Designing an antibody against a helix-turn-helix regulator

A small helical protein poses an awkward chemical problem for an antibody. Its helices use up most of their own backbone hydrogen bonds, while its loops expose polar groups beside greasy side chains. A binder has to replace the water around the former while fitting closely against the latter. Our target was an HTH-type transcriptional regulator from Eubacteriales, possibly a single domain of it, and the binder was an antibody Fv.

Target sequence: MNNLKELRTERNLKQKDVALKVGITTSYYGMIESGTRVPSLAIAIKLSKCFGVSIEKIFLNTNTTRCCLKERS

Starting design: VH: QVQLQQPGADLVRPGVSVKLSCKASGYGSTEYPINWVKQRPGQGLEWIGMISFELLVFRLSQKFKDKATLTVDKSSSTAYMQLSSPTSEDSAVYYCARIEGYETGWVYWGQGTLVTVSA VL: DIVLTQSPASLTVSLGQRATISCRASKSVDGDDYSSMEWYQQKPGQPPKLLIYRDSILQSGIPARFSGSGSRTDFTLTINPVEADDVATYYCQQAAQGPATFGGGTKLEIK

Computed backbone of the complex, before any changes:
Amino acid sequence: MNNLKELRTERNLKQKDVALKVGITTSYYGMIESGTRVPSLAIAIKLSKCFGVSIEKIFLNTNTTRCCLKERS
Amino acid sequence: QVQLQQPGADLVRPGVSVKLSCKASGYGSTEYPINWVKQRPGQGLEWIGMISFELLVFRLSQKFKDKATLTVDKSSSTAYMQLSSPTSEDSAVYYCARIEGYETGWVYWGQGTLVTVSA
Amino acid sequence: DIVLTQSPASLTVSLGQRATISCRASKSVDGDDYSSMEWYQQKPGQPPKLLIYRDSILQSGIPARFSGSGSRTDFTLTINPVEADDVATYYCQQAAQGPATFGGGTKLEIK
């Protein structure tokens, strides 16, 4: 699970608002937010800029980092 | 054009872990995550999980959390799925698949690896 | 998780007729501003092949006799007219809410 829904709703944005800022469709953004898709690095960077938080803060949690224990250091 | 290459078959003894591979080739071949799908003989499709080459992010379905481990090797453009402690229930065809672009469904599929867990 | 129920489980039609396959979701597959049902064709010994995405958009290279429709919980794949090459199993998949889930499949046969 990622943190996109929390980041978006804290800022009173609709999914379509974020999609427009990032330059992707609302459906694709919705799939990223819901976890059915993980974006390319290019889109992840745009999301990071949109919300002002690191890619790690957006996409990494204990479930998504289990395979890469080195990333905890 | 992306291509996903999988070995055609793997004969596995019970309890001996097996690591399945999915090699991506072509322009942009590692841009989007690889999804893994299980299909038992005569059965439907079952999503196992997905893993990103670029972000090193993965997801697993709850059913497979203790069965499958997903990894990637960016230098060889290869995704891996390891099945731990295989049983006859793990005998199936395993596919890898990914989207073509951000709006499509899964356009690119490997040919599948038939895993047979001997009795 | 969203459970997808396909009906019928198998379908036999004559060449040139219309085939209609239903996929019903246990809850709406609509996100805030989108929905995304996908349809796949699978022939024996082959991987699935994408036919339709985002409910009704025909994938490049797929014949126009395939079409998708529906919204919320009720979705339909239509094949009209059915040709011999269409003998296969068809799966719906929702991609709107994680985890992505598949329907149980519908086997199409020609009599």

Every structure here was predicted, and the effect of each change was inferred from the modelled interface, with nothing measured. Residues are numbered sequentially along each chain, without an antibody numbering scheme. Each mutant was built on and compared with the baseline, meaning the best design up to that point.

We begin with light-chain G98R, in CDR-L3, where the glycine formed a backbone-to-backbone hydrogen bond with target S34. The mutant underperformed the starting design in silico. No reliable pose emerged, so we can only infer that a long side chain suited this close approach of backbones less well than glycine.

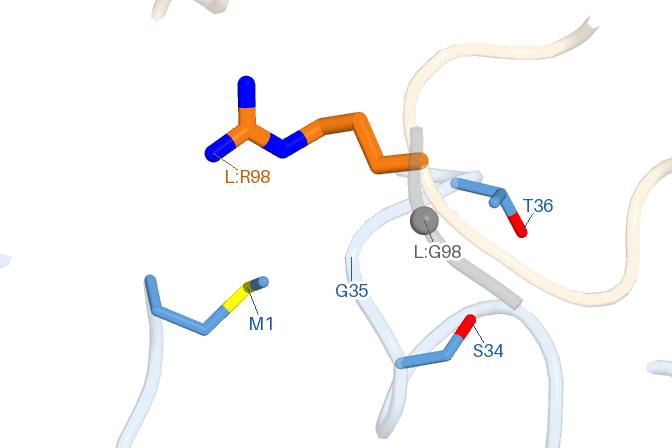
Light-chain G98R is shown near target S34, G35 and T36, with the old side chain gray, the new one orange and the target's residues blue. In every panel, a dashed line is a polar contact in that particular model; a bond that most other predictions lack is treated as absent in the text.

Heavy-chain P33E replaced a CDR-H1 proline that rested against target V38. This change was predicted to improve binding, and it entered the baseline. The glutamate lay against target R37 and V38 and hydrogen-bonded to the V38 backbone. Heavy-chain S52 also reached that valine, while heavy-chain Y32 left target S40. The likely advantage was a side chain that kept the packing and could also satisfy an exposed backbone group.

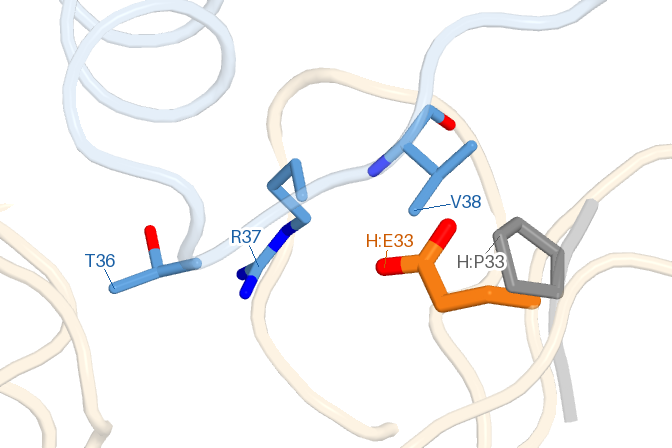
Heavy-chain P33E is shown with target T36, R37 and V38.

Next came heavy-chain Y32P+S52R+R59D with light-chain G31H. Heavy-chain S52 sat against target V38, and heavy-chain R59 hydrogen-bonded to the backbone of target S34 and G35. Heavy-chain Y32 and light-chain G31 only grazed target Y28 and Q15, respectively. The combination underperformed badly in silico and gave no trustworthy pose. Crowding at the valine or loss of the arginine's hydrogen bonds could have contributed, but no single change could be blamed.

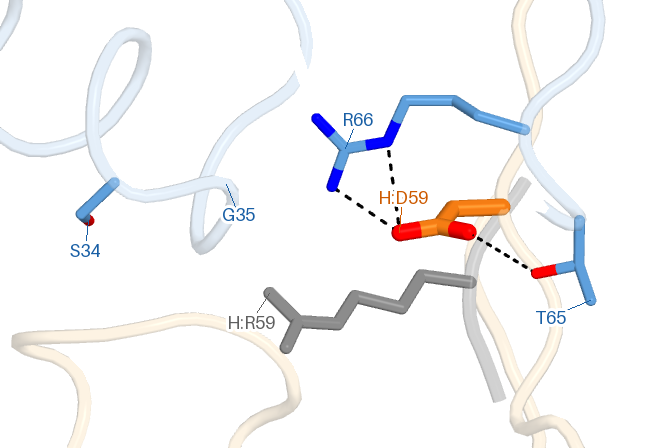
Heavy-chain R59D is shown with target S34, G35, T65 and R66.

Light-chain Y34T altered a CDR-L1 tyrosine that lay against target Q15, S27 and G30 and hydrogen-bonded to the G30 backbone. The prediction was for impaired binding. Threonine only brushed the target, and light-chain D32 lost its salt bridge to target R8. Although threonine kept a hydroxyl, it probably lacked the reach and broad face of the ring.

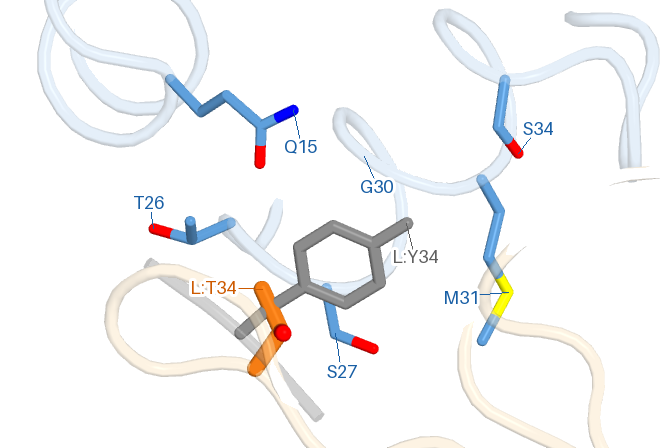
Light-chain Y34T is shown with target Q15, S27 and G30.

Another mutant joined heavy-chain Y32Q+V57P to light-chain G98L+A100G. Heavy-chain V57 contacted target V38, and light-chain G98 had its backbone bond to target S34. Heavy-chain Y32 and light-chain A100 made glancing contact with target Y28 and T36, respectively. In silico, this set underperformed the baseline. The pose shifted, and the leucine settled against target G35 and T36 without the glycine's hydrogen bond. Heavy-chain E33, M50 and E54 lost packing on target R37, T36 and L41, respectively, suggesting that the new contacts came at the expense of better ones.

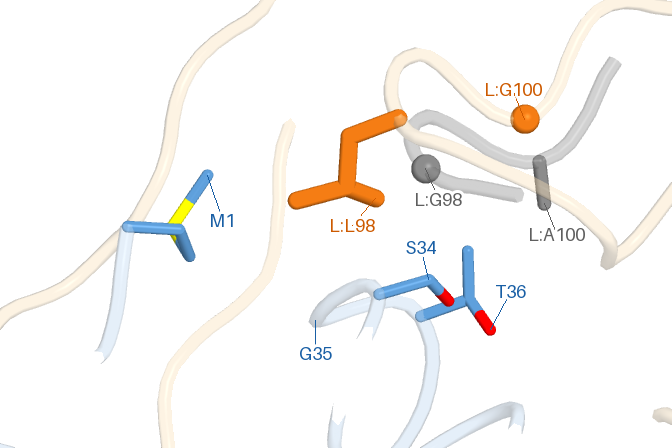
Light-chain G98L+A100G is shown near target S34, G35 and T36.

Heavy-chain L55Y concerned a CDR-H2 leucine nestled against target P39, L41 and A44. Predicted binding was severely impaired, and the complex could not be modelled with confidence. That small nonpolar patch probably fitted leucine well and had little room for a rigid ring tipped with a hydroxyl.

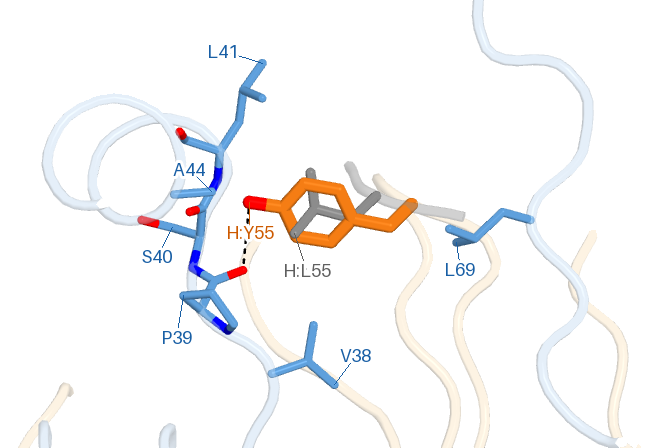
Heavy-chain L55Y is shown with target P39, L41 and A44.

Heavy-chain M50I+Y102F was then paired with light-chain D32I+A95F. In the heavy chain, M50 touched target T36 and V38, and Y102 covered target I24, T25 and Y28. In the light chain, D32 formed a salt bridge with target R8 and contacted target Q15, while A95 made a backbone hydrogen bond to target T36. Together these changes were predicted to impair binding. Light-chain F95 reached target M31, but the salt bridge to target R8 disappeared and heavy-chain I50 no longer touched target T36. Added nonpolar surface apparently did not repay the losses, though the individual effects remained unresolved.

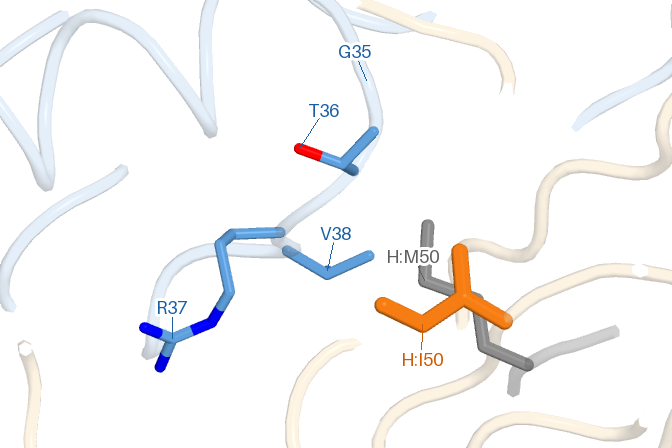
Heavy-chain M50I is shown with target T36, R37 and V38.

Heavy-chain Y102R changed only the CDR-H3 tyrosine that covered target I24, T25 and Y28. It outperformed the baseline in silico and was carried forward. Arginine stayed against target Y28, and its backbone hydrogen-bonded to target R37. Heavy-chain E103 gained hydrogen bonds to target T25 and S27, although light-chain E38 lost its salt bridge to target R37. Arginine can lie favorably against an aromatic ring, and it may also have helped position the neighboring glutamate.

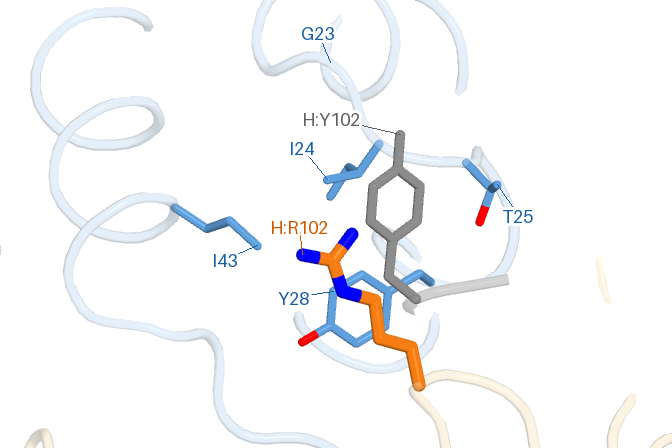
Heavy-chain Y102R is shown with target I24, T25 and Y28.

Light-chain D33E lengthened an aspartate that touched target T26. Predicted binding was essentially unchanged, so the aspartate stayed. Glutamate made the same contact, suggesting that the exact length of this acid mattered little.

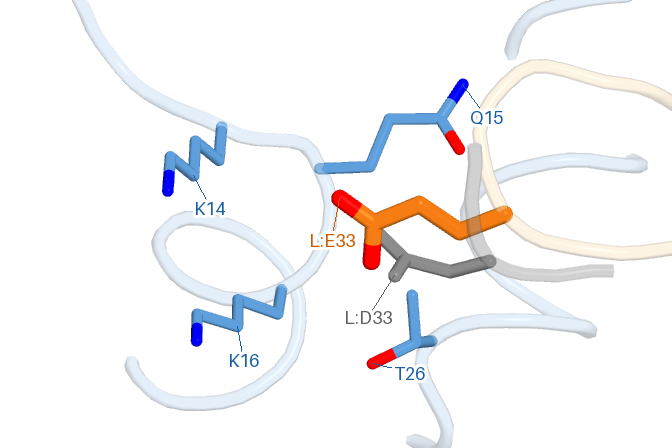
Light-chain D33E is shown near target K14, K16 and T26.

With light-chain A95P, the residue replaced was the alanine whose backbone bonded to target T36. The mutant performed about as well as the baseline in silico and was not kept. Proline preserved the bond, presumably through its carbonyl, and touched target M31. Light-chain E38 regained its salt bridge to target R37 while heavy-chain R102 lost its backbone bond there, so gains and losses may have cancelled.

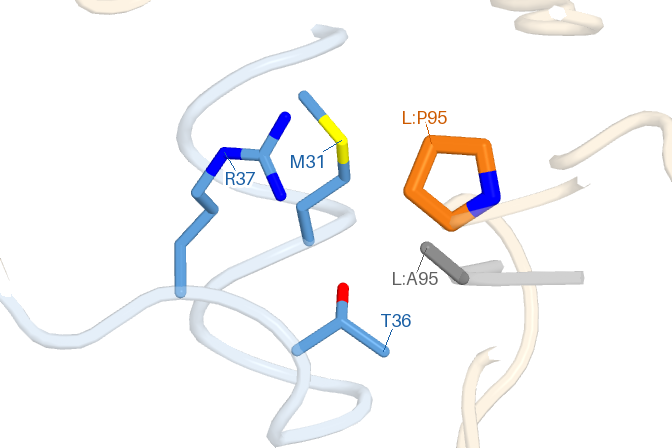
Light-chain A95P is shown with target M31, T36 and R37.

Heavy-chain L56G+V57A+I99P came together with light-chain S36H. Heavy-chain V57 lay against target V38 and F59, and heavy-chain I99 against target R37. Heavy-chain L56 scarcely met target C68, and light-chain S36 just reached target M31. This combination was predicted to improve binding, and all of it passed into the baseline. The pose shifted, with the histidine now against target M31 and the trimmed CDR-H2 residues only skimming the surface. Target R37 gained a salt bridge from heavy-chain E33, packing from heavy-chain M50 and a backbone hydrogen bond from heavy-chain G101, while losing one from heavy-chain T104. A better fit around that arginine was a plausible cause, but no change could be credited alone.

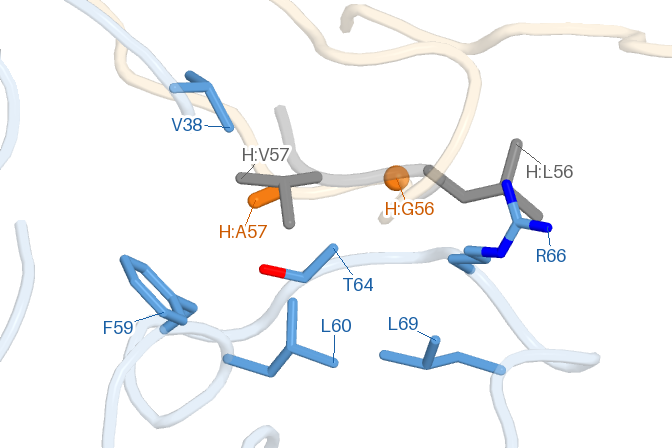
Heavy-chain L56G+V57A is shown near target V38, F59 and L60.

We turn to heavy-chain R59F+P99F with light-chain A95G+G98R. Heavy-chain R59 now only brushed target M1, S34 and G35, and heavy-chain P99 rested on target R37. Light-chain A95 and G98 made backbone bonds to target T36 and S34, respectively. The mutant underperformed by a wide margin in silico. Light-chain R98 contacted target M1, G35 and T36 but gave up the bond to target S34, and heavy-chain M50 came away from target R37. Bulk near this target loop may have disturbed the fit, consistent with the earlier replacements of light-chain G98.

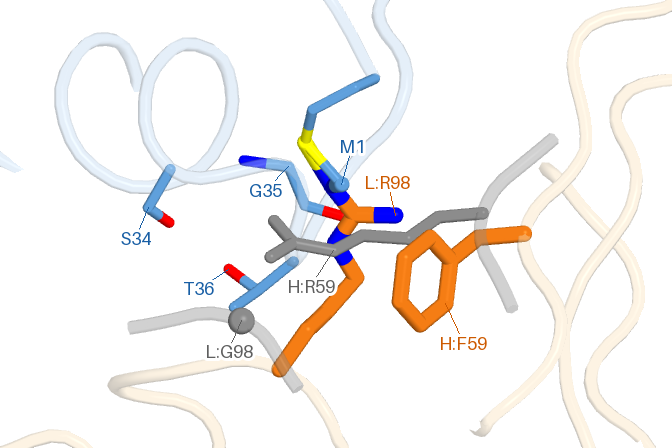
Light-chain G98R and heavy-chain R59F are shown with target M1, S34, G35 and T36.

Heavy-chain R102E reversed the charge of the residue that lay on target Y28 and bonded through its backbone to target R37. Binding was predicted to be impaired. Glutamate kept both interactions, but heavy-chain E103 slipped off target Y28. The backbone bond was therefore unlikely to explain arginine's advantage by itself. Adjacent acids may have repelled each other, or a carboxylate may have suited the aromatic face poorly.

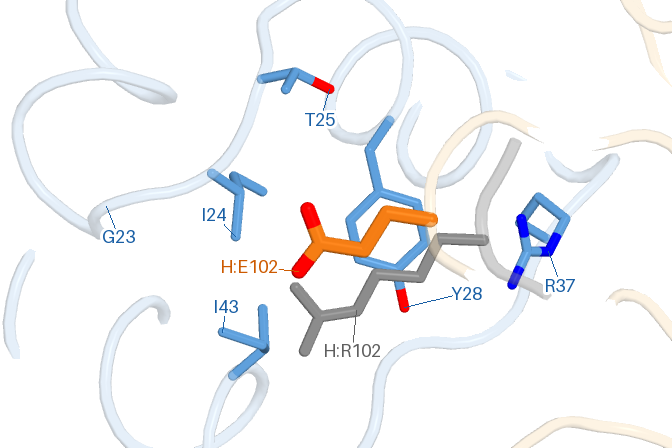
Heavy-chain R102E is shown with target Y28 and R37.

Heavy-chain G101L added a side chain to the CDR-H3 glycine whose backbone bonded to target R37. It greatly underperformed the baseline in silico. The bond survived, and the contacts did not explain the decline. Perhaps the loop needed a backbone shape, or a tight internal fit, that favored glycine.

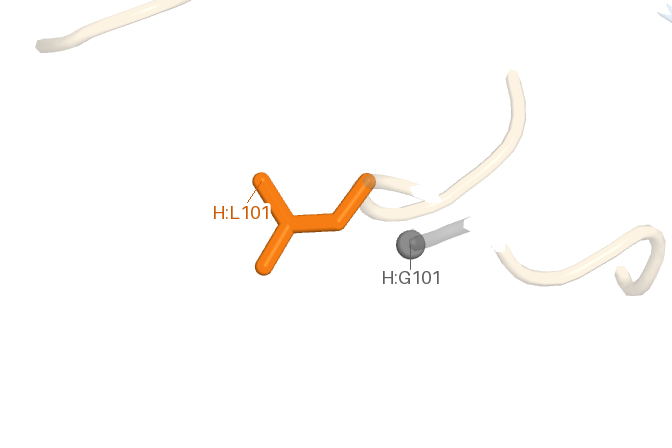
Heavy-chain G101L is shown, with no target residue close enough to be drawn.

Heavy-chain M50S shortened the methionine that spanned target T36, R37 and V38. This was predicted to impair binding. Serine retained only a faint contact with target V38, so the likely cost was the loss of a flexible nonpolar cover for that stretch.

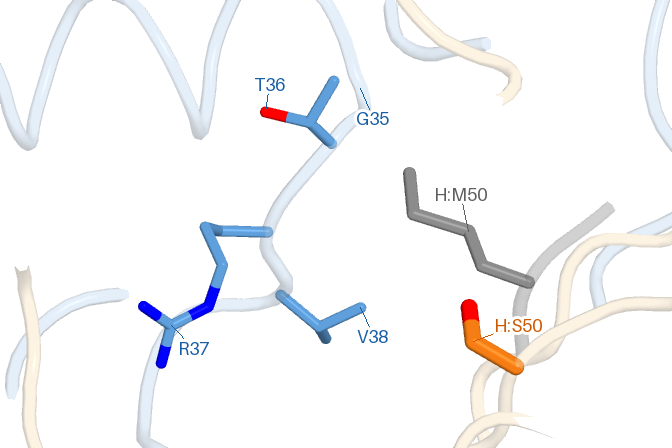
Heavy-chain M50S is shown with target T36, R37 and V38.

Light-chain A96F enlarged an alanine whose backbone bonded to target S34. It made no appreciable difference in silico, and alanine was retained. The bond persisted and the ring found no packing partner on the target, probably because it pointed away. Light-chain G98 lost its own bond to target S34 as small gains appeared elsewhere, suggesting that this bond alone did not account for the preference for glycine.

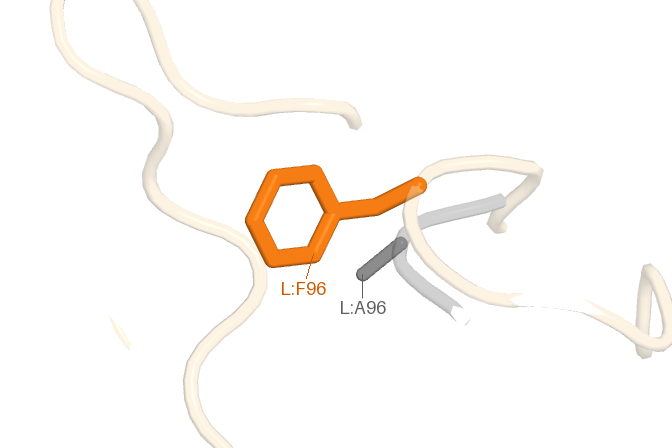
Light-chain A96F is shown, with no target residue near enough to appear.

In heavy-chain M50Y+A57Y+F58N+G101Y, M50 had covered target T36 through V38, and A57 had skimmed target V38, F59 and L60. Heavy-chain F58 had no consistent contact, while G101 had its backbone bond to target R37. The predicted impairment was large. Heavy-chain Y50 and Y57 hydrogen-bonded to the backbone of target G35 and M1, respectively, but Y50 no longer covered target T36 or R37. Replacing M50 or G101 had each been costly alone, so either could have contributed here.

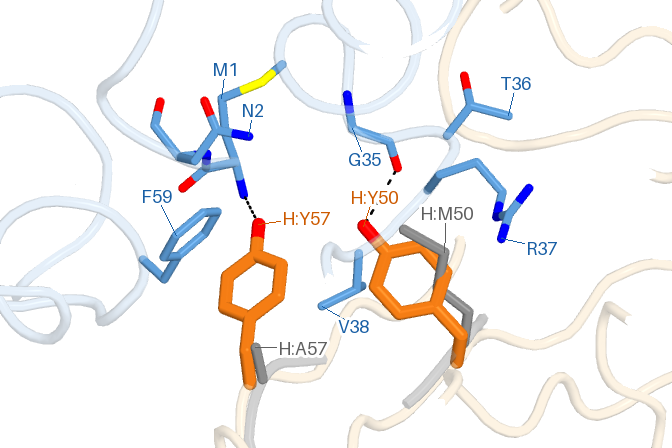
Heavy-chain M50Y+A57Y is shown with target M1, G35, V38 and F59.

The best design overall carried heavy-chain P33E+L56G+V57A+I99P+Y102R and light-chain S36H. It far outperformed the starting design in silico, and its interface was predicted with confidence.

Final design: VH: QVQLQQPGADLVRPGVSVKLSCKASGYGSTEYEINWVKQRPGQGLEWIGMISFELGAFRLSQKFKDKATLTVDKSSSTAYMQLSSPTSEDSAVYYCARPEGRETGWVYWGQGTLVTVSA VL: DIVLTQSPASLTVSLGQRATISCRASKSVDGDDYSHMEWYQQKPGQPPKLLIYRDSILQSGIPARFSGSGSRTDFTLTINPVEADDVATYYCQQAAQGPATFGGGTKLEIK

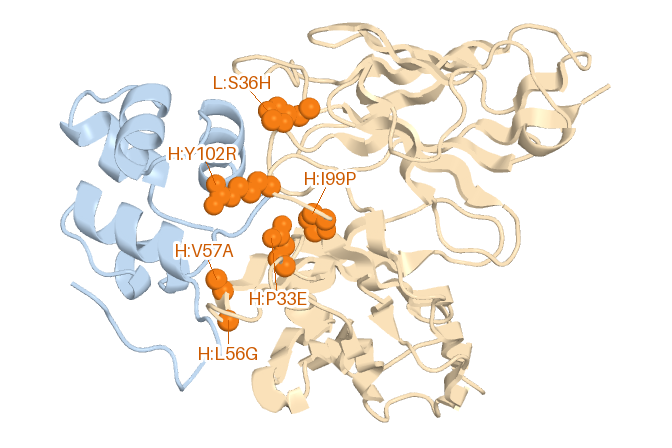
The whole final complex is shown with the target pale blue, the binder pale orange and the side chains that differ from the start as orange spheres.

So what did this target want? The predictions favored a close fit around its loop from S34 to P39, centered on R37 and V38. In the heavy chain, that meant an acid at 33 for the target arginine, a flexible methionine at 50 to cover the loop, and glycine at 101 beside it. Light-chain 95, 96 and 98 held target T36 and S34 through backbone bonds, with some side-chain freedom at 95 and 96 but a preference for glycine at 98.

On the flanks, the predictions favored leucine at heavy-chain 55 for the patch around target L41, whose backbone bonded to heavy-chain E54. They preferred arginine at heavy-chain 102 against target Y28, with heavy-chain E103 bonding to target T25, and a long aromatic residue at light-chain 34 near target S27. Light-chain H36 on target M31 and heavy-chain P99 on target R37 were supported only as part of a group. The models argued against bulk at heavy-chain 101 or light-chain 98, tyrosine at heavy-chain 55, an acid at heavy-chain 102, and short polar replacements for heavy-chain M50 or light-chain Y34.